# Designing a minibinder against an ImmA/IrrE family metallo-endopeptidase

The target is an ImmA/IrrE family metallo-endopeptidase from Acetilactobacillus jinshanensis.

Target sequence: MVATMIIDDVINDLVAFAKRHHIIIKFLKMPSGMRSLAFIKQKFIIINTNCPESQLPFKIAHELGHVLLESDDRIFHSKSMDNRFSSEGTANDVALHLLIKFYLDECEEYNLNSVQPIMEQLHIAPKFLAKVQRITKECLTH

Starting binder sequence: MSELEKLPFFIAAAKMSIEDLQKAVERGDNEQVIDDAREVEQMLKILKEQIPRVIEELEGENG

Computed backbone of the complex, before any changes:
């Protein structure tokens, strides 16, 4: 299916991004329900693959978000980071930026009037709609 | 999560990196050997840092 191909492409983009930033990703089948792990100082993350594949892009991007927030890489120290009081909320903001960037990179044409394809194909929770709209507009106008 | 509970994950990750390095060496892929060796070095540094923490945690429980 087309949606499955986008998921695999975005996963590959996230893995390549991590490598360029010297972040190690390991994919391990861990107990069901066990959360993926970010060892921030070590720049090392473990992704629990005991989940539907559709959830992997967000899980990877989220743990990368934790590592990137503590790095000297200034790509994510912009004023667009809205949740400065919660590390999980801020990691989600970074995750959304990464996901949207790579989704748009994989799309040859994109309709500026809707983020529904991004939300549906990457299985992004509906509560992030406003953030996805804002970030998508930023990516397309910059 | 205690230091002991984390250790199996560090071990598993290091084993995967070493296996990748071994395969790259066996097939003669020298650029991959460089990349995989750097990753193994990073995983070994991580283990070197974590092992004393596990030992201290276990000795503290016995003391």
């Amino acid at each position: 299916m087309v949606a499955t191909m986008i998921i695999d492409d975005v996963i590959n983009d996230l893995v390549a991004f991590a490598k360029r930033h010297h972040i190690i990703i390991k994919f391990l089948k861990m107990p069901s329900g066990m959360r993926s792990l970010a060892f921030i100082k070590q720049k090392f993350i473990i992704i629990n693959t005991n989940c539907p594949e559709s959830q992997l892009p967000f899980k990877i991007a989220h743990e990368l978000g934790h590592v990137l927030l503590e790095s000297d890489d200034r790509i994510f120290h912009s004023k667009s980071m809205d949740n400065r009081f919660s590390s999980e909320g801020t990691a989600n903001d970074v995750a959304l930026h990464l996901l949207i960037k790579f989704y748009l990179d994989e799309c040859e044409e994109y309709n500026l009037n809707s983020v529904q394809p991004i939300m549906e194909q990457l299985h992004i929770a509906p509560k992030f709609l406003a953030k996805v709209q804002r970030i998508t507009k930023e990516c397309l106008t910059h | 999560m205690s230091e002991l509970e984390k250790l199996p994950f560090f071990i598993a990750a290091a084993k995967m990196s070493i296996e990748d390095l071994q395969k790259a060496v066996e097939r003669g892929d020298n650029e991959q050997v460089i990349d995989d060796a750097r990753e193994v070095e990073q995983m070994l540094k991580i283990l070197k840092e974590q092992i004393p923490r596990v030992i201290e945690e276990l000795e503290g429980e016995n003391g």

All structures and binding outcomes here are computed rather than measured.

## Candidate 1

Q: Binder Phe9 rests against target Met30 and Met34, and binder Met43 against target Phe44. How would you characterise the effect of changing phenylalanine 9 to tryptophan and methionine 43 to serine?

A: Strongly unfavourable: predicted binding suffers greatly, and the starting binder remains the parent sequence. No reliable bound arrangement emerges. The larger ring may fit poorly, or serine may leave a hydrophobic gap, but neither change can be blamed alone.

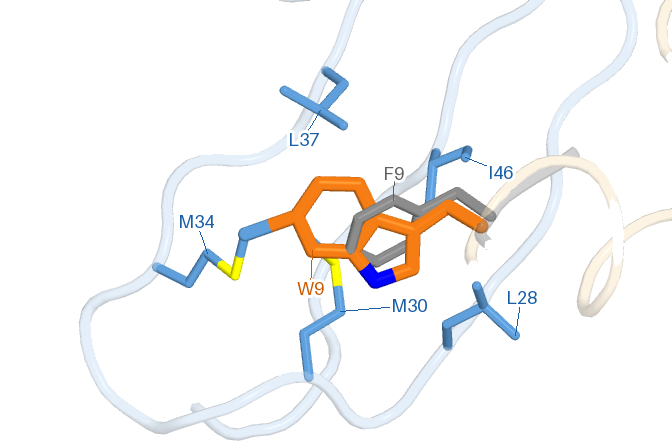
Phenylalanine 9 to tryptophan near target Met30 and Met34, with the old side chain gray, the new one orange and target residues blue. Throughout, dashed lines are the polar contacts of just the one model drawn; the text goes by what most predictions agree on, which may be fewer bonds.

## Candidate 2

Q: If binder phenylalanine 9, which touches target Met30 and Met34, were changed to tyrosine, would binding suffer?

A: No, predicted binding would actually improve, and this becomes the parent sequence. Tyr9 keeps both methionine contacts and also reaches target Leu37 and Ile46, so it probably covers this hydrophobic patch more fully.

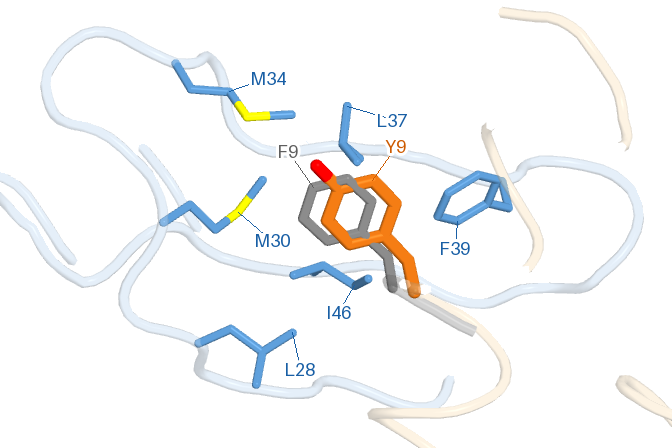
Phenylalanine 9 to tyrosine, with target Met30, Met34, Leu37 and Ile46.

## Candidate 3

Q: On the binder's first helix, Phe10 meets target Phe39 and Phe44. Would you classify phenylalanine 10 to methionine as affinity-enhancing, affinity-reducing or neutral?

A: Affinity-enhancing in the prediction, so the change is kept. Met10 touches only Phe39. Elsewhere, binder Tyr9 reaches target Pro31 and binder Glu49 hydrogen-bonds to target Gln42, while binder Asp35 loses a salt bridge to target Lys19. A slimmer side chain may let the helices settle better.

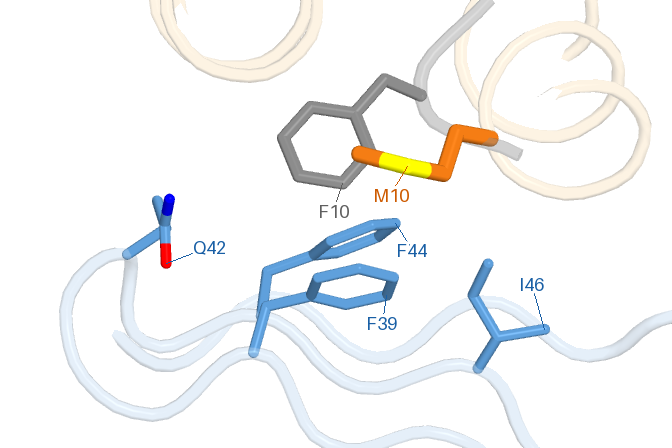
Phenylalanine 10 to methionine, beside target Phe39 and Phe44.

## Candidate 4

Q: Met43, on the binder's second helix, lies against target Ile24 and Phe44. In your view, is methionine 43 to lysine a gain or a loss for binding?

A: Seemingly a large loss, as computed, and the parent sequence stays. The binder finds no convincing placement, probably because burying a charge against two hydrophobic residues is costly.

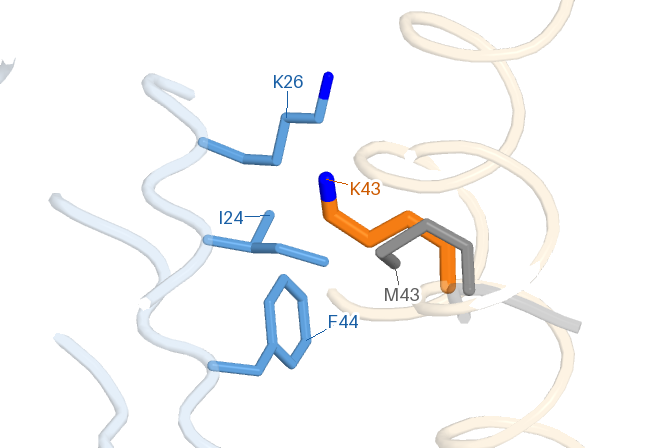
Methionine 43 to lysine, overlaid on the parent's pose, with target Ile24 and Phe44.

## Candidate 5

Q: Binder Ser17 hydrogen-bonds to target Lys26. Is the serine 17 to isoleucine variant worth synthesizing for tighter binding?

A: No, it is predicted to bind worse, so serine stays. Ile17 touches target Lys26 and Phe44 but cannot make the hydrogen bond. Among other shifts, binder Met43 loses target Ile24. The added packing apparently fails to repay these losses.

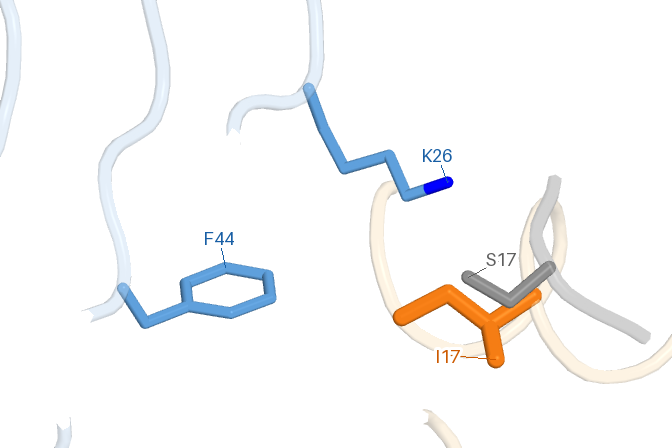
Serine 17 to isoleucine, with target Lys26 and Phe44.

## Candidate 6

Q: Binder Ala12 touches target Leu28, binder Asp35 grazes target Lys19, and binder Glu39 lies against target Ile24 while forming a salt bridge with Lys26. Does changing alanine 12 to glycine, aspartate 35 to glutamate and glutamate 39 to arginine reduce binding?

A: Yes, it sharply reduces predicted binding, and all three changes are dropped. No dependable complex emerges. Arginine could repel target Lys26 and glycine could loosen the first helix, but their effects cannot be separated.

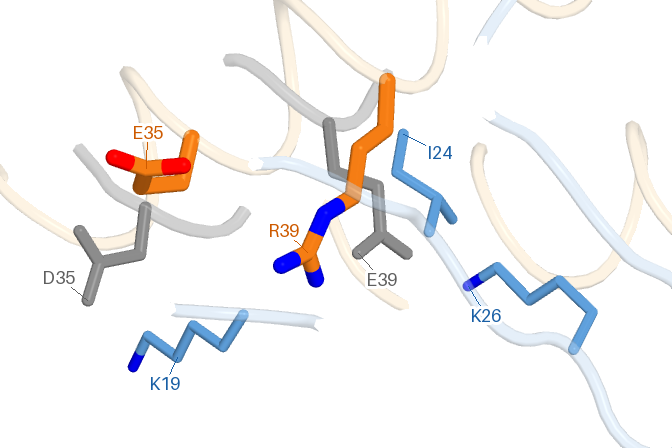
Glutamate 39 to arginine and aspartate 35 to glutamate, with target Lys19, Ile24 and Lys26.

## Candidate 7

Q: Binder Ile46 sits against target Gln42 and Phe44. How would you characterise the effect of isoleucine 46 to tyrosine?

A: Very unfavourable: modelled binding suffers badly, so isoleucine stays. Tyr46 keeps both contacts and adds a hydrogen bond to the backbone of target Gln42. Binder Met10 gains target Phe44, while binder Met43 loses target Ile24. The ring may crowd its neighbours, but the contacts do not readily explain so large a loss.

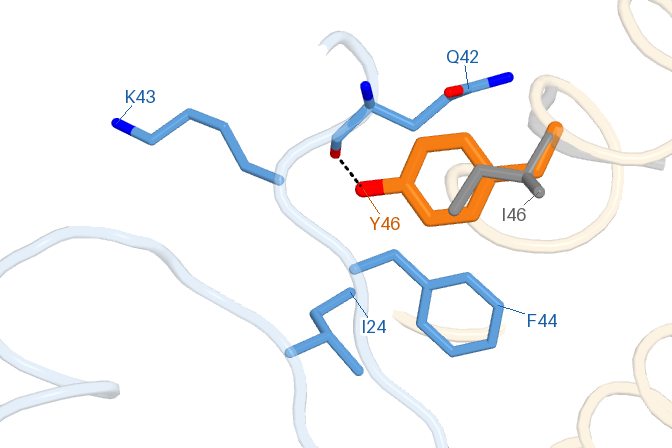
Isoleucine 46 to tyrosine, near target Ile24, Gln42 and Phe44.

## Candidate 8

Q: Binder Met10 touches target Phe39, binder Gln42 touches target Ile24, and binder Pro52 has no lasting target contact. If methionine 10 to valine, glutamine 42 to tryptophan and proline 52 to glutamate were combined, would binding suffer?

A: No, it is expected to improve, and all three enter the parent sequence. Val10 keeps Phe39, Trp42 keeps Ile24 and hydrogen-bonds to the backbone of target Gln42, and Glu52 stays unengaged. The new bond may help, as may removing a proline from a helix, though no single change can claim the credit.

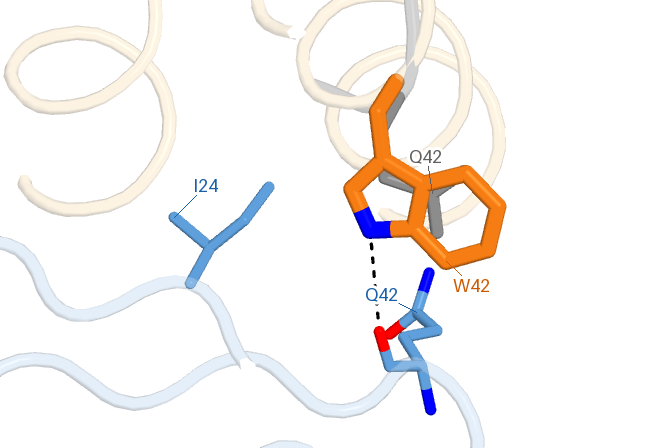
Glutamine 42 to tryptophan on the binder, with target Ile24 and Gln42.

## Candidate 9

Q: Binder Gln50 only brushes target Phe39. Is glutamine 50 to leucine affinity-enhancing, affinity-reducing or neutral?

A: About neutral by prediction, and the parent sequence is unchanged. Leu50 makes no consistent contact with the target, so its hydrophobic surface presumably goes unused.

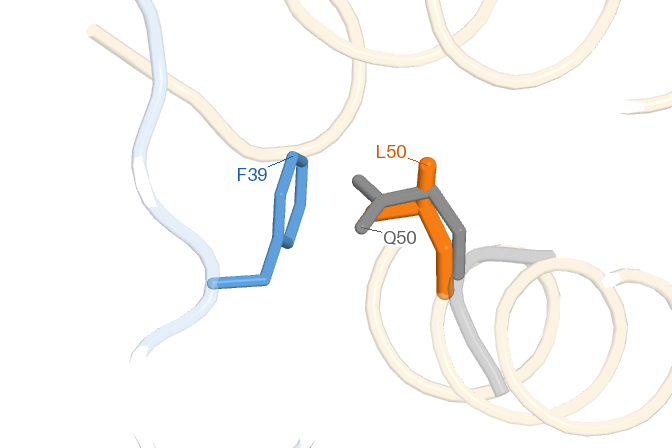
Glutamine 50 to leucine, with target Phe39.

## Candidate 10

Q: Binder Met43 still nestles against target Ile24 and Phe44. Would you call methionine 43 to alanine a gain or a loss?

A: Seemingly a heavy loss in predicted binding, so methionine is retained. Ala43 no longer holds either contact. Binder Lys6 moves from target Phe39 to Leu37, and binder Ala13 gains target Ile46. Since alanine adds no charge, the result suggests that filling this space matters in itself.

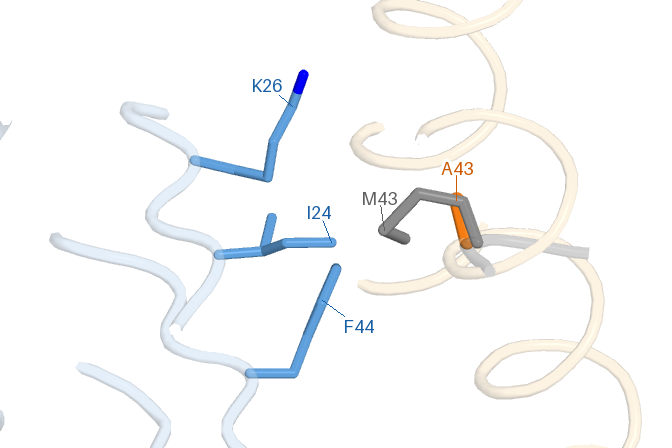
Methionine 43 to alanine, with target Ile24, Lys26 and Phe44.

## Candidate 11

Q: Binder Tyr9 covers Met30, Pro31 and Met34 in a target loop. Is tyrosine 9 to glycine worth making if the goal is tighter binding?

A: No, it is expected to bind far worse and is discarded. The binder cannot be placed with confidence. Glycine removes the whole ring, probably leaving the hydrophobic patch bare, and may also destabilise the helix.

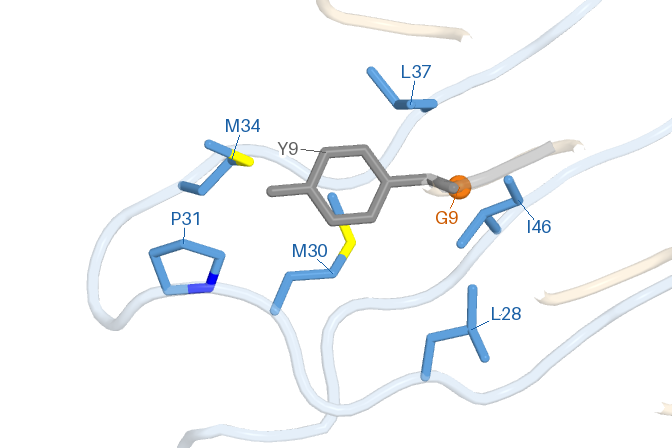
Tyrosine 9 to glycine, overlaid on the parent's pose, with target Met30, Pro31 and Met34.

## Candidate 12

Q: Binder Glu49 hydrogen-bonds to target Gln42. Does glutamate 49 to lysine reduce binding?

A: No, computed binding roughly holds, and the parent sequence keeps glutamate. Lys49 leans against the same glutamine without the hydrogen bond, suggesting that the bond is worth little or that packing replaces it.

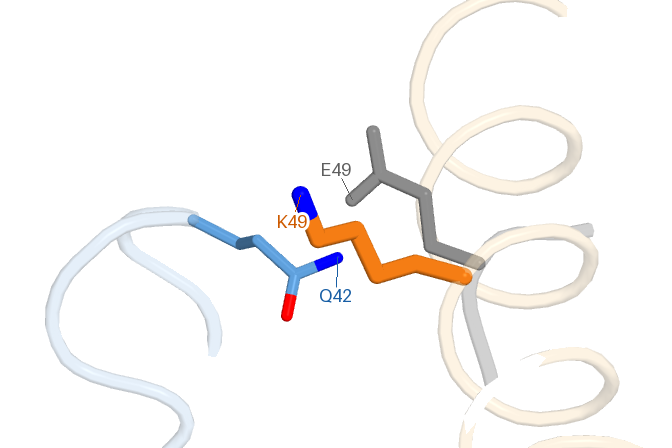
Glutamate 49 to lysine, beside target Gln42.

## Candidate 13

Q: Binder Tyr9 contacts target Met30, Pro31 and Met34, while binder Trp42 touches target Ile24 and bonds to the backbone of target Gln42. How would you characterise tyrosine 9 to phenylalanine together with tryptophan 42 to arginine?

A: Favourable: predicted binding improves, and both changes carry forward. Phe9 keeps the loop contacts and adds target Leu28. Arg42 retains Ile24 and hydrogen-bonds to the backbone of target His22, Gln42 and Lys43. Arginine's several donors suit backbone carbonyls, which may explain the gain, although that change is not tested alone.

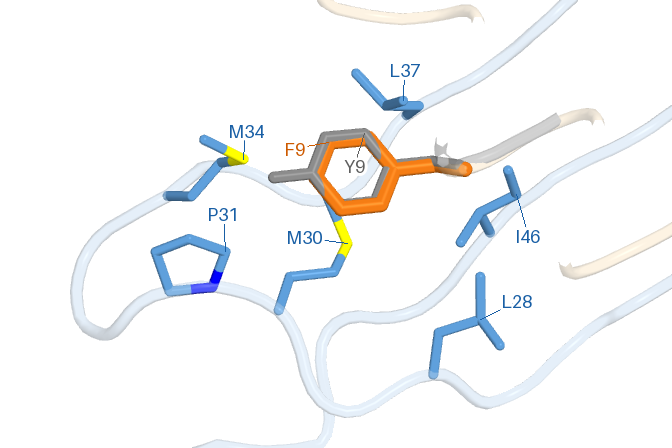
Tyrosine 9 to phenylalanine, with target Leu28, Met30, Pro31 and Met34.

## Candidate 14

Q: Binder Val10 rests on target Phe39. If valine 10 were changed to phenylalanine, would binding suffer?

A: Yes, modelled binding would suffer, so valine stays. Phe10 reaches both target Phe39 and Phe44, but binder Met1, Lys6 and Arg53 lose their contacts with target Leu37, Phe39 and Gln42, respectively. As in candidate 3, a ring here seems to come at the expense of contacts elsewhere.

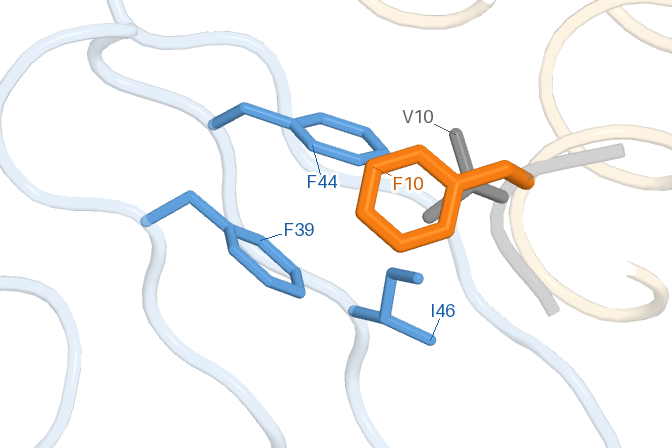
Valine 10 to phenylalanine, beside target Phe39 and Phe44.

## Candidate 15

Q: Binder Phe9 touches target Leu28, Met30, Pro31 and Met34, and binder Glu39 meets target Ile24 and pairs with Lys26. How would you classify phenylalanine 9 to glutamine plus glutamate 39 to aspartate?

A: Strongly affinity-reducing in the prediction, and neither change is kept. Gln9 touches target Met30, Met34 and Leu37, while Asp39 keeps the salt bridge but loses Ile24. A polar amide on a hydrophobic patch and a shorter acid could both contribute.

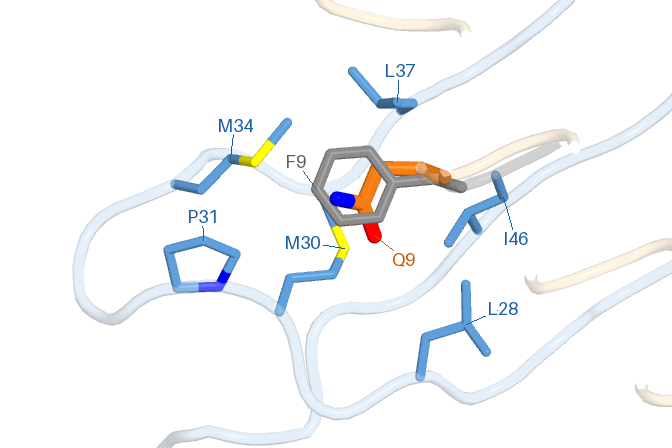
Phenylalanine 9 to glutamine, with target Leu28, Met30, Met34 and Leu37.

## Candidate 16

Q: Binder Arg53 hydrogen-bonds to target Gln42. In your view, is arginine 53 to serine a gain or a loss?

A: Seemingly neither: predicted binding is a wash, and arginine remains. Ser53 has no persistent target contact, so the lost bond probably contributes little.

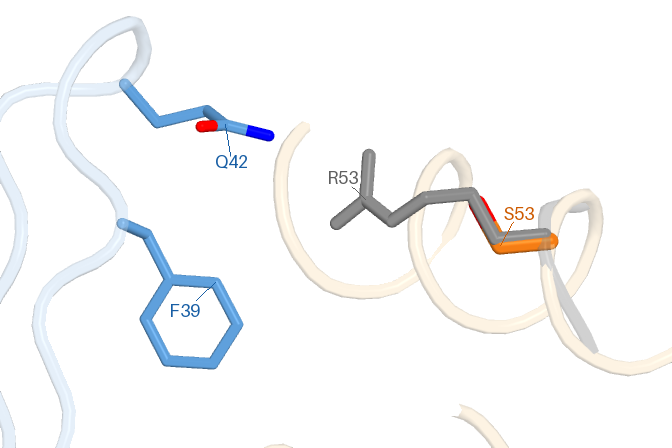
Arginine 53 to serine, with target Phe39 and Gln42.

## Candidate 17

Q: Binder Ala13 fits against target Lys26 and Phe44, and binder Arg42 touches target Ile24 while bonding to the target backbone. Is a variant with alanine 13 to glutamine and arginine 42 to leucine worth synthesizing for tighter binding?

A: No, its computed binding is far worse, and the parent sequence stands. Gln13 touches target Lys26 and Ile46 and bonds to the backbone of target Phe27, while Leu42 keeps only Ile24. Binder Met16 loses target Leu28, binder Ser17 loses its bond to target Lys26, and binder Met43 shifts from target Ile24 to Lys26. Crowding at position 13 and the loss of arginine's bonds are both plausible causes.

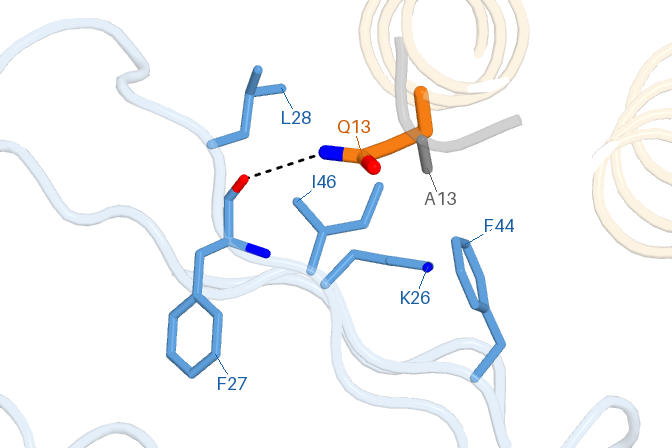
Alanine 13 to glutamine, with target Lys26, Phe27, Phe44 and Ile46.

## What this target wants from a binder

Candidate 13 is the best design overall, predicted to bind far better than the start. Its net changes are phenylalanine 10 to valine, glutamine 42 to arginine and proline 52 to glutamate.

Final binder sequence: MSELEKLPFVIAAAKMSIEDLQKAVERGDNEQVIDDAREVERMLKILKEQIERVIEELEGENG

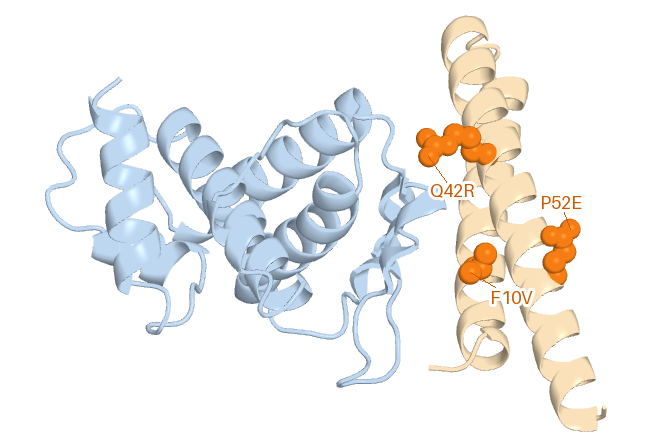
The final complex, with the target pale blue, the binder pale orange and side chains that differ from the start as orange spheres.

On the binder's first helix, the predictions favour phenylalanine or tyrosine at position 9, against target Met30, Pro31 and Met34. Position 10 suits a smaller hydrophobic residue, methionine or valine, against target Phe39. Ser17 supplies a polar partner for target Lys26, and position 13 probably needs to stay small.

On the second helix, they favour Met43 against target Ile24 and Phe44, with binder Ile46 alongside. They also appear to favour binder Glu39 pairing with target Lys26 and binder Arg42 bonding to the target backbone, though that evidence comes from combined changes. Binder positions 49, 50 and 53 tolerate the changes tried.

The predictions argue against stripping the ring from binder position 9, shrinking or charging position 43, putting an aromatic ring at 10 or 46, and trading the hydrogen bond of Ser17 for hydrophobic bulk. An extra local contact often comes with weaker predicted binding when established contacts elsewhere are lost.